# Substitutions in a Minibinder Against a Bacterial Alkyl Hydroperoxide Reductase/Thiol Specific Antioxidant/Mal Allergen Protein

The target is a bacterial alkyl hydroperoxide reductase/thiol specific antioxidant/Mal allergen protein, possibly a single domain of it.

Target sequence: MTAPHSLFPRQPTPALQLPLAGGGEYILGHASVVAFTLLVFYRGMHCPICKSQLIELEKKLPEFQQRGVDVVAVSADSRERAERAKTDWHLENLKLAYGLDLRVARAWGLYISTAKPGSDEPAYFTEPAIYLVRPDGTLYFGSVQTMPFARPHLPDILAAIDFVAEKNYPARGEVIELP

Starting minibinder, the first parent sequence: QKFKLSKKDKKEVLKILRKFFSKAFKEAKKTGSKEALKDLKKTRKNFFKYAAYRLSKNPKDKKYKKKVFKQFKKQVKAFAKNFKAYLKRKRKSQ

Predicted structure:
Amino acid sequence: MTAPHSLFPRQPTPALQLPLAGGGEYILGHASVVAFTLLVFYRGMHCPICKSQLIELEKKLPEFQQRGVDVVAVSADSRERAERAKTDWHLENLKLAYGLDLRVARAWGLYISTAKPGSDEPAYFTEPAIYLVRPDGTLYFGSVQTMPFARPHLPDILAAIDFVAEKNYPARGEVIELP
Amino acid sequence: QKFKLSKKDKKEVLKILRKFFSKAFKEAKKTGSKEALKDLKKTRKNFFKYAAYRLSKNPKDKKYKKKVFKQFKKQVKAFAKNFKAYLKRKRKSQ
Repeated sequence: MTAPHSLFPRQPTPALQLPLAGGGEYILGHASVVAFTLLVFYRGMHCPICKSQLIELEKKLPEFQQRGVDVVAVSADSRERAERAKTDWHLENLKLAYGLDLRVARAWGLYISTAKPGSDEPAYFTEPAIYLVRPDGTLYFGSVQTMPFARPHLPDILAAIDFVAEKNYPARGEVIELP
Repeated sequence: QKFKLSKKDKKEVLKILRKFFSKAFKEAKKTGSKEALKDLKKTRKNFFKYAAYRLSKNPKDKKYKKKVFKQFKKQVKAFAKNFKAYLKRKRKSQ
């Protein structure tokens, strides 16, 4: 039985190593990163709101890249669904990692849902989250949620990245053991 | 949006990158790893773009630029140190 836990800022993140739609493999920490890795965990091909989010992310890749941020979107989708999302959503440059194991998803603090009765949803899939990871592999920021709606706005993330760089703002939420 | 550095600022950015990347390239060449060399070249390019972005926020403010260069130098140094350690571990595991 895996013990429940939250990811804490300033602590090492779990490992992440997954195949990419379009070929190749993503390994967190292997790619050279200037400021942050932005991990965007999404529900999968079945999710229209995820479609909108990832299309916006694709359009804003240059803005993240100029800020020294490497971006990858991650789901528990099969290869087939991830390849279809890449093609149908026109995600030419966005790294789209797939096949996230549910135990790894749980280690990343993700919520997991079952398919709604009568839907085309997969039997199990992850709910959304966004993380910023420092080049040294420690967590800077996390936002984890239980529903597809009301996600962090990408322009707010971009502005926050600027603020952090300008002010040398520390990672917050670091307290693990309560006083 | 494209950010262009002044000739003086470009020269200083390149000087910092050359200082800390030269040894990392020598170590990567010793491994014979084309992936390591490609990653180093891409990272150096990304550091250059990052410096241009940071400097563009207040391009005429000398105090601001001095702060950015100090931060940038620290970032590049830390990267180069960590990359060398990574390469040494990789060689030993072969």

The structures here are computed, and so is every verdict on binding, which rests on how a structure prediction model rated the interface; nothing was measured.

## Step 1: Phe47 and Arg54

Two substitutions on the binder's helix 2 are made together: lysine in place of Phe47 and valine in place of Arg54. The pair is far inferior to the parent sequence by the score, so the parent stays. In the parent, Phe47 packs against the target's Val34, while Arg54 rests on the target's Ala165 and forms a salt bridge with its Glu166. The model cannot place the variant reliably, so its new contacts cannot be read. A likely reason is that lysine brings charge to a greasy contact while valine removes the charge that Glu166 was paired with, but the two effects cannot be separated.

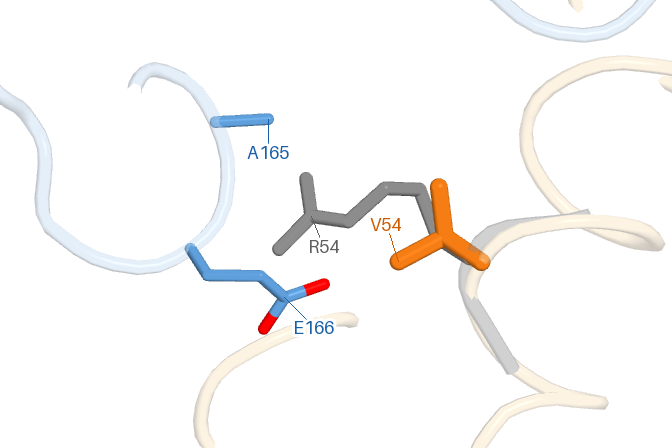
Valine in place of the binder's Arg54, laid onto the earlier design's pose near target Ala165 and Glu166; the old side chain is gray, the new one orange and the target blue. Here and below, any dashes link polar atoms that lie close in one sampled model; some don't hold up in repeat predictions, and the text doesn't count them.

## Step 2: Arg54 and Tyr86

Isoleucine in place of Arg54 is combined with phenylalanine in place of Tyr86, on helix 3. By the score, this variant is far inferior, and the parent sequence is kept. Arg54 has the same role as before, packing on the target's Ala165 and pairing with its Glu166, and Tyr86 hydrogen-bonds to the target's His30. Again the predicted placement is too uncertain to interpret. Both substitutions remove polar groups that the parent uses, isoleucine a charge and phenylalanine a hydroxyl, which may explain the drop; how much each contributes is unknown.

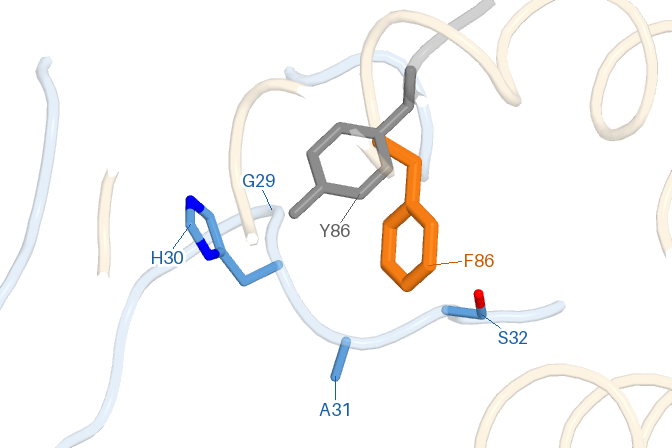
Phenylalanine in place of the binder's Tyr86, with target residues Gly29, His30, Ala31 and Ser32.

## Step 3: Tyr64

The only substitution here is glycine in place of Tyr64, on helix 3. It proves far inferior by the score and is not carried forward. Tyr64 packs against the target's Glu166 and hydrogen-bonds to it; glycine, with no side chain to offer, has no lasting contact with the target. Two neighboring binder contacts vanish as well: the salt bridge from Lys57 to the target's Asp162, and the hydrogen bond from Lys67 to the backbone of Glu166. Losing the tyrosine side chain probably costs more than its own contacts.

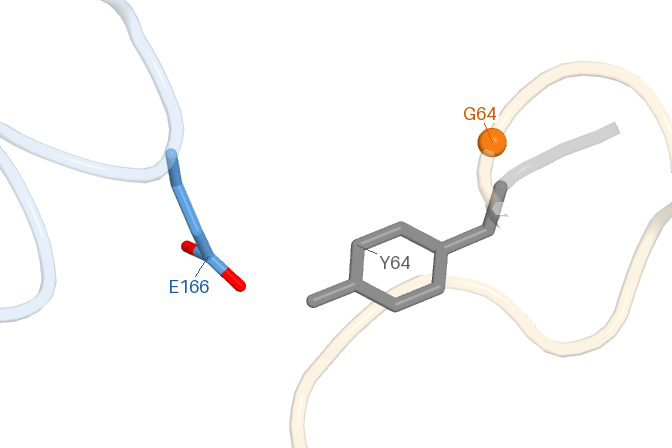
Glycine in place of the binder's Tyr64, beside target Glu166.

## Step 4: Lys4

Asparagine in place of Lys4 changes a loop residue near the start of the binder. The variant is level with the parent sequence by the score, and the parent is retained. Neither lysine nor asparagine holds a steady contact with the target. The one recorded difference lies elsewhere: the binder's Lys57 no longer sits close to the like-charged Arg67 of the target. Since position 4 is not part of the interface, a neutral result is unsurprising.

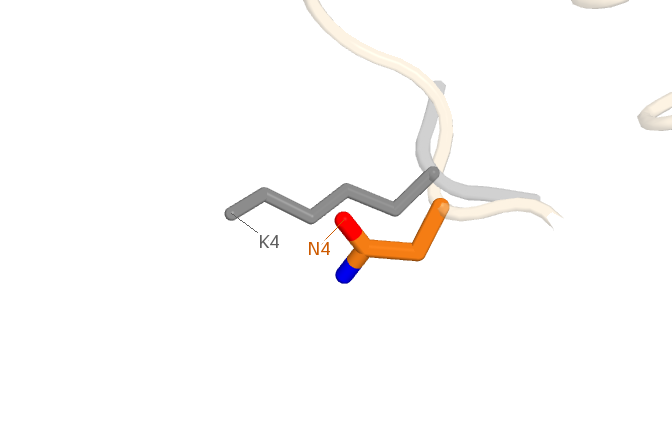
Asparagine in place of the binder's Lys4, with no target residue close enough to be drawn.

## Step 5: Tyr53 and Arg54

Adjacent residues on helix 2 change together: alanine in place of Tyr53 and lysine in place of Arg54. The result is far inferior by the score, leaving the parent sequence unchanged. Tyr53 is a busy residue, packing on the target's Gln66, Arg67 and Asp162 and hydrogen-bonding to the last two. Arg54 supplies its packing on Ala165 and its salt bridge with Glu166. No dependable pose emerges for the variant. Lysine at least keeps the positive charge, whereas alanine removes both the ring and the hydroxyl, so the loss at 53 may matter more, though the pair does not prove it.

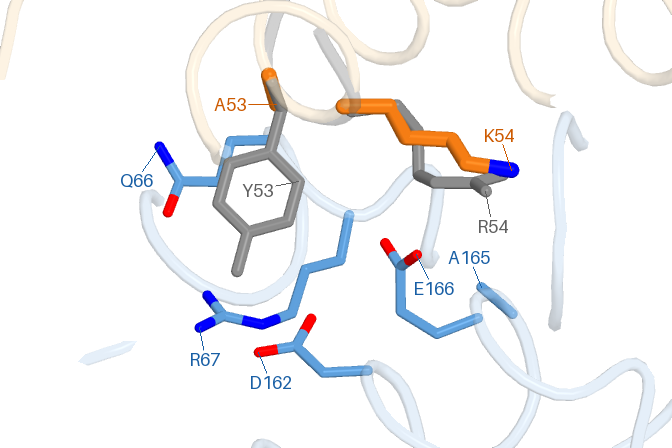
Alanine in place of the binder's Tyr53 and lysine in place of Arg54, laid onto the earlier design's pose near target Gln66, Arg67, Asp162, Ala165 and Glu166.

## Step 6: Phe3 and Tyr53

Leucine in place of Phe3, in a loop, accompanies aspartate in place of Tyr53. Far inferior by the score, the pair is dropped. Phe3 packs on the target's Gln66, next to the part of the surface that Tyr53 also covers. The model gives no trustworthy position for the variant. Aspartate lacks an aromatic ring and would bring negative charge toward the target's Asp162, a plausible source of trouble, but the part played by leucine cannot be excluded.

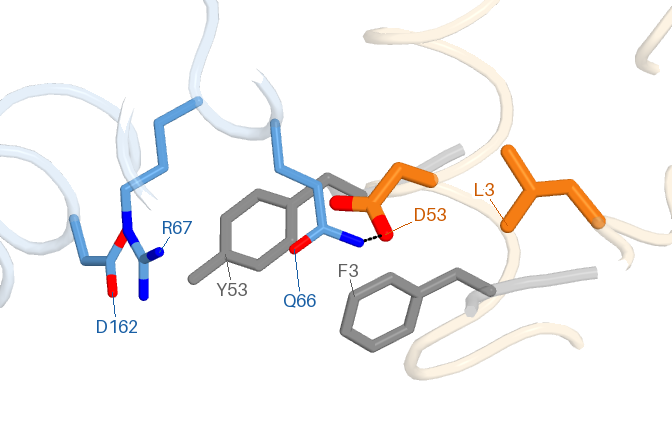
Aspartate in place of the binder's Tyr53 and leucine in place of Phe3, with target Gln66, Arg67 and Asp162.

## Step 7: Tyr64 again

Position 64 is tested alone once more, now with lysine in place of Tyr64. This variant is inferior by the score, though not by as wide a margin as glycine, and the parent sequence stands. The tyrosine's packing and hydrogen bond with the target's Glu166 disappear, and lysine settles into no stable contact of its own. The binder's Lys67 also loses its hydrogen bond to the backbone of Glu166. An opposite charge near Glu166 is evidently not enough here to replace the tyrosine's contacts.

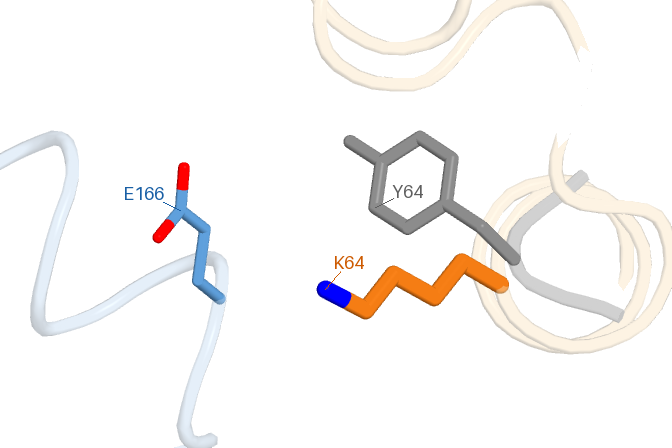
Lysine in place of the binder's Tyr64, beside target Glu166.

## Step 8: Phe47 and Tyr53

Two milder substitutions on helix 2 come next: leucine in place of Phe47 and phenylalanine in place of Tyr53. Together they are far inferior by the score, and neither is kept. Leucine still packs on the target's Val34, as phenylalanine did. At position 53 the new phenylalanine keeps its packing on the target's Gln66 and Arg67 but loses the contact with Asp162 and both hydrogen bonds. The binder's Gln75 gains a hydrogen bond to the backbone of Val34, which does not rescue the score. The missing hydroxyl at 53 is the likelier cause, but the pairing leaves room for doubt.

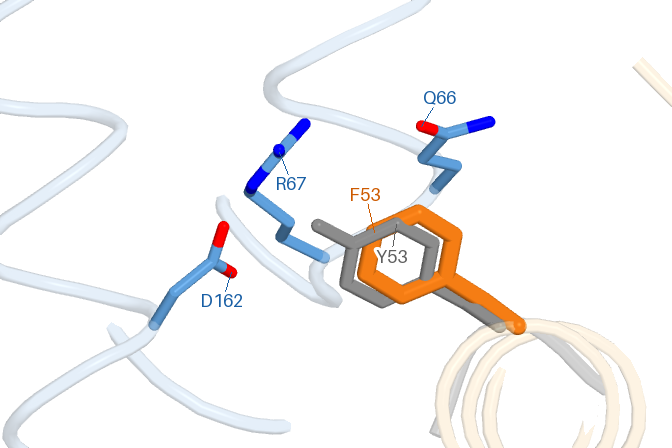
Phenylalanine in place of the binder's Tyr53, with target Gln66, Arg67 and Asp162.

## Step 9: Asn82

A single substitution on helix 3 puts arginine in place of Asn82. It is superior by the score and becomes the new parent sequence. Asn82 has no steady contact with the target, whereas arginine packs on the target's Pro135. Other binder residues shift too: Asp39 now hydrogen-bonds to and packs on the target's His30, and Phe79 packs on its Ala31. Arginine's greater length probably lets it reach a surface that asparagine could not.

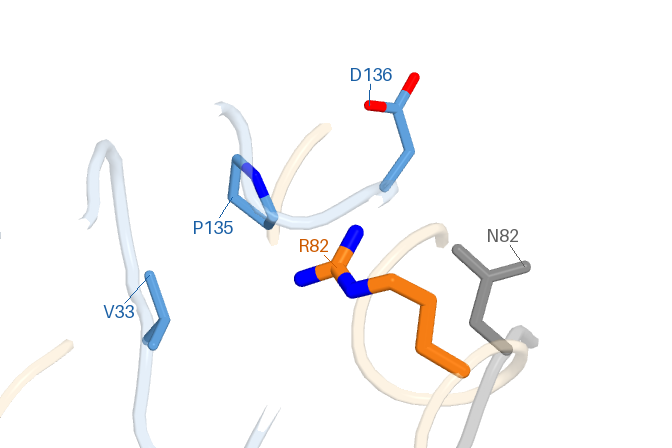
Arginine in place of the binder's Asn82, with target Val33, Pro135 and Asp136.

## Step 10: Tyr64 in the new parent

Lysine in place of Tyr64 is now repeated on the parent that carries Arg82. It is again inferior by the score, and the parent sequence does not change. This time lysine does form a salt bridge with the target's Glu166, but the tyrosine's packing and hydrogen bond are gone, and the binder's Arg54 loses its own salt bridge with that same glutamate. In effect, one charge pair seems to replace another, with no net gain to offset the lost tyrosine.

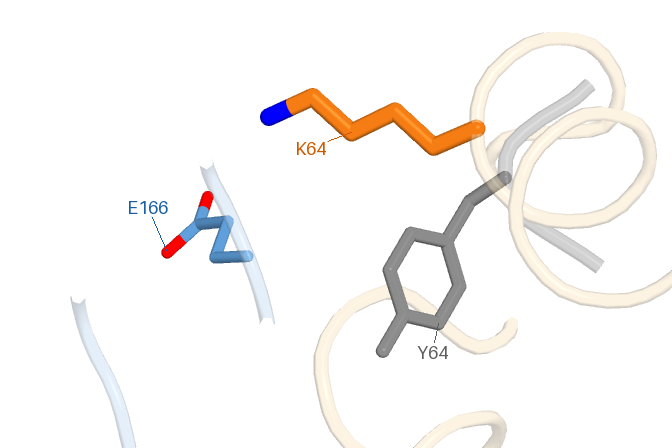
Lysine in place of the binder's Tyr64 in the Arg82-bearing design, beside target Glu166.

## Step 11: Asp39 and Tyr64

Tyrosine in place of Asp39, on helix 2, is joined by leucine in place of Tyr64. The combination is inferior by the score and is set aside. Tyr39 packs on the target's Ser32 but gives up the aspartate's hydrogen bond and packing with His30. Leu64 finds no steady partner, and Arg54 loses its salt bridge with the target's Glu166. Some contacts appear in exchange, including packing of the binder's Phe3 on Gln66 and a hydrogen bond from Thr43 to Ser32. Losing polar partners at both sites may outweigh these gains, but the shares are unknown.

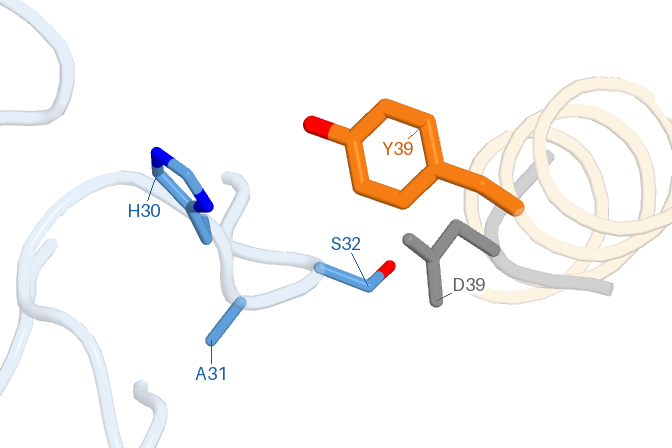
Tyrosine in place of the binder's Asp39, with target His30, Ala31 and Ser32.

## Step 12: Arg54 and Arg89

Leucine in place of Arg54 is paired with methionine in place of Arg89, on helix 3. By the score the variant is far inferior, so the parent sequence remains. Leu54 only grazes the target's Ala165 and cannot form the salt bridge with Glu166. Position 89 has no steady contact before or after. Nearby, Tyr64 loses its contacts with Glu166 and Tyr53 its hydrogen bond to the target's Arg67, despite new packing by Tyr50, Tyr53 and Lys57. The contacts point to the lost charge at 54, without isolating it.

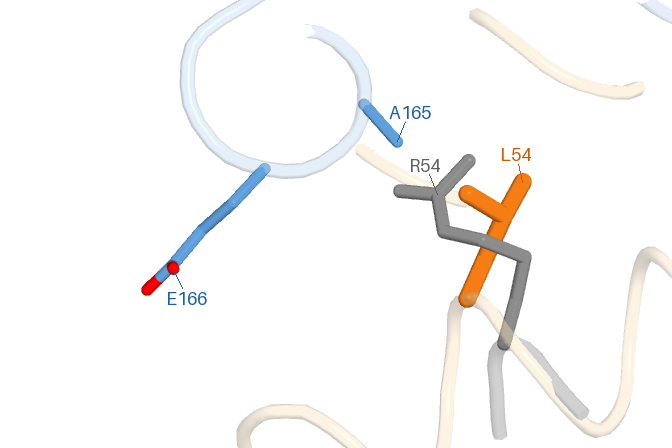
Leucine in place of the binder's Arg54, with target Ala165 and Glu166.

## Step 13: Gln71 and Phe83

Both substitutions fall on helix 3: leucine in place of Gln71 and proline in place of Phe83. They are far inferior by the score and go no further. Residue 71 makes only light contact either way, glutamine with the target's Ala165 and leucine with Ala165 and Asn168. Phe83 packs on the target's Ala31, and proline does not. Asp39 also loses its packing on His30, and Tyr64 its hydrogen bond to Glu166. Proline tends to disrupt helices, which may account for the wider damage, although leucine is present too.

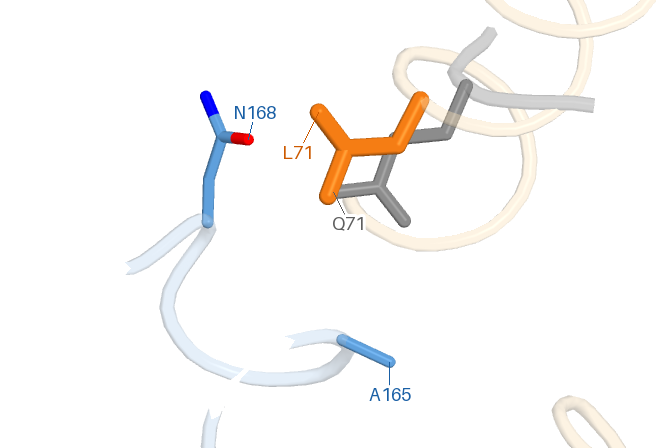
Leucine in place of the binder's Gln71, with target Ala165 and Asn168.

## Step 14: Tyr53 and Arg54 again

Histidine in place of Tyr53 and tyrosine in place of Arg54 are tried together. The pair is inferior by the score, and the parent sequence holds. His53 still packs on the target's Gln66 and Arg67 but loses Asp162 and both hydrogen bonds. Tyr54 packs on Asp162, Ala165 and Glu166 and hydrogen-bonds to Asp162, yet has no charge to pair with Glu166. The binder's Lys57 picks up a salt bridge with that glutamate. These gains apparently do not make up for what the original pair provides.

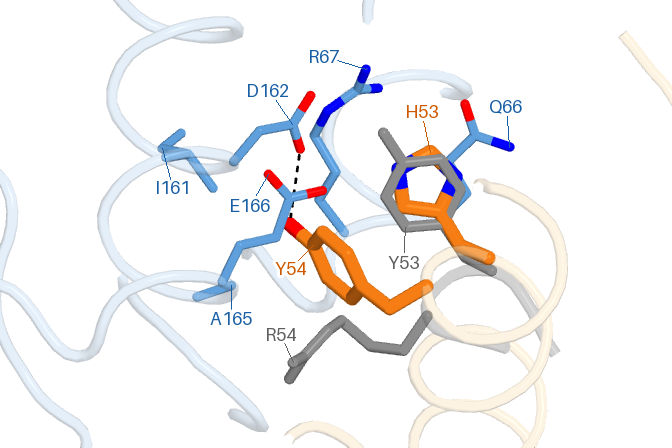
Tyrosine in place of the binder's Arg54 and histidine in place of Tyr53, with target Gln66, Arg67, Ile161, Asp162, Ala165 and Glu166.

## Step 15: Lys57 and Arg82

Serine in place of Lys57, on helix 2, is combined with tyrosine in place of Arg82. The variant is far inferior by the score and is rejected. In the parent sequence, Lys57 forms a salt bridge with the target's Asp162, and Arg82 packs on Pro135. The model is too unsure of the variant's pose for new contacts to be read. Serine is short and uncharged, so it cannot replace the salt bridge; whether tyrosine also does harm remains open.

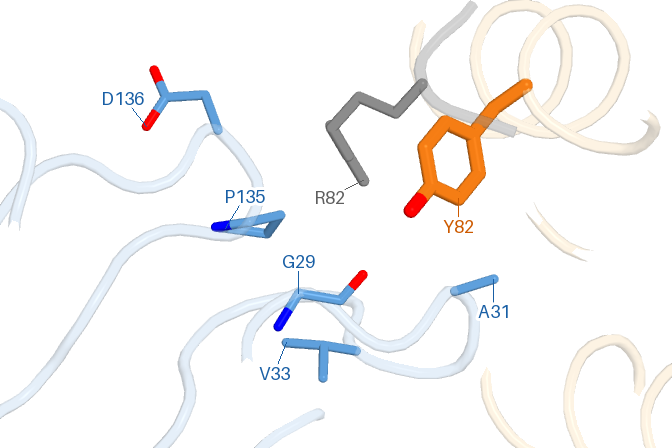
Tyrosine in place of the binder's Arg82, with target Gly29, Ala31, Val33, Pro135 and Asp136.

## Step 16: Lys57 alone

Leucine in place of Lys57 tests this position by itself. It is inferior by the score, and the lysine stays. Leucine packs on the target's Asp162, Ala165 and Glu166, so contact is not lacking. What goes is the salt bridge with Asp162, along with Arg54's salt bridge and Tyr64's hydrogen bond with Glu166, and Tyr53's hydrogen bond to the target's Arg67. A greasy side chain is probably a poor match for two acidic neighbors.

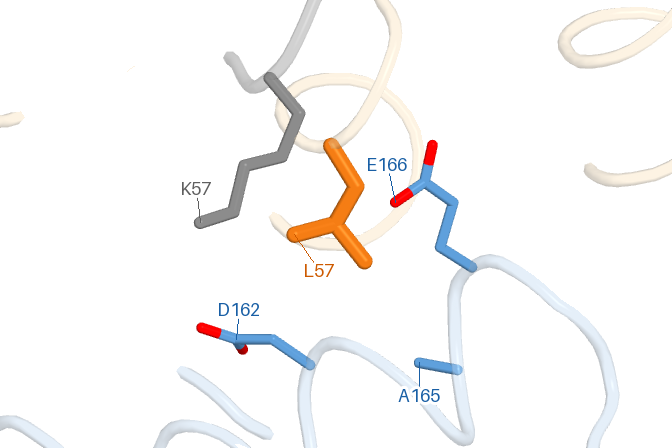
Leucine in place of the binder's Lys57, with target Asp162, Ala165 and Glu166.

## Step 17: Gln75 and Tyr86

Two helix 3 substitutions arrive together: methionine in place of Gln75 and lysine in place of Tyr86. The pair is superior by the score and becomes the new parent sequence. Gln75 merely brushes the target's Val34, while methionine packs on it. Tyr86 packs on the target's Ala31 in the previous parent; lysine instead hydrogen-bonds to the backbone of His30. Asp39 trades its His30 contacts for hydrogen bonds to Ser32, and the binder's Glu35 now hydrogen-bonds to His30. Methionine's nonpolar side chain suits valine, but the gain belongs to the pair.

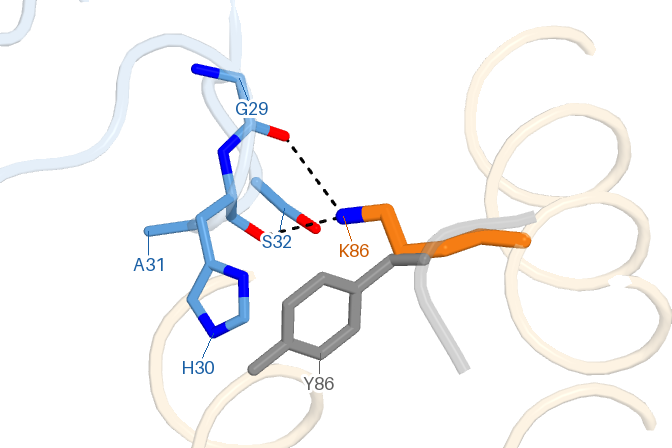
Lysine in place of the binder's Tyr86, with target Gly29, His30, Ala31 and Ser32.

## Step 18: Tyr53 and Phe83

Isoleucine in place of Tyr53 is introduced with tyrosine in place of Phe83. This variant is far inferior by the score, and the parent sequence is unchanged. Tyr53 still makes its packing contacts and hydrogen bonds at the target's Gln66, Arg67 and Asp162, while Phe83 scarcely meets Ser32. The variant has no reliable predicted pose. Isoleucine offers neither ring nor hydroxyl, a likely reason given how little Phe83 contributes directly, but not an isolated one.

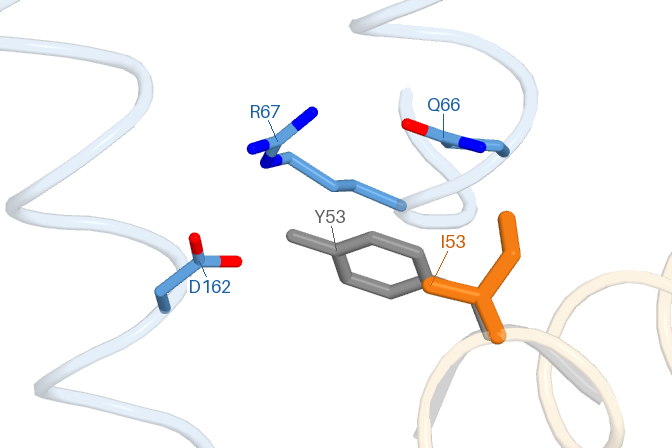
Isoleucine in place of the binder's Tyr53, laid onto the earlier design's pose near target Gln66, Arg67 and Asp162.

## The final design

The best design is the parent sequence left after the last step, with Arg82, Met75 and Lys86 in place of the original residues. It is far superior to the starting minibinder by the score, and its interface is predicted with confidence.

Final sequence: QKFKLSKKDKKEVLKILRKFFSKAFKEAKKTGSKEALKDLKKTRKNFFKYAAYRLSKNPKDKKYKKKVFKQFKKMVKAFAKRFKAKLKRKRKSQ

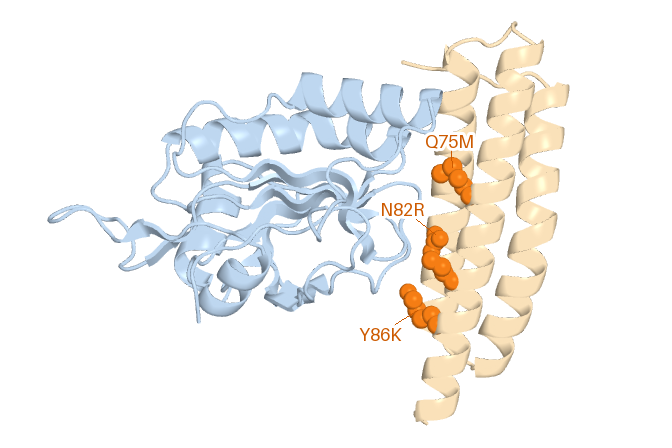
The whole final complex, with the target in pale blue, the binder in pale orange and the side chains that differ from the start as orange spheres.

## What this target wants from a binder

The predictions favor a polar, aromatic and charged cluster facing the target's Gln66, Arg67, Asp162, Ala165 and Glu166. Position 64 gives the clearest lesson: tyrosine is preferred, since glycine and lysine each fall short when tested alone. Position 57 favors lysine, because leucine alone is inferior even though it makes contact. Tyrosine at 53 and arginine at 54 also look important, as every replacement tried there scores lower, but always alongside another substitution.

Around the target's Val34, nonpolar side chains fit best: Phe47 packs there, and so does Met75, though methionine's benefit was seen only together with Lys86. Near His30 and Ser32, polar side chains such as Asp39 and Lys86 find hydrogen bonds. Arginine at 82 is a well-isolated gain, reaching toward Pro135.

The predictions advise against stripping charge from the residues that face Asp162 and Glu166, against trading Tyr53 for a side chain that loses its hydrogen bonds, and, more tentatively, against proline within helix 3. Added contact alone is no guarantee of a better score, and a residue away from the interface, such as Lys4, may matter little.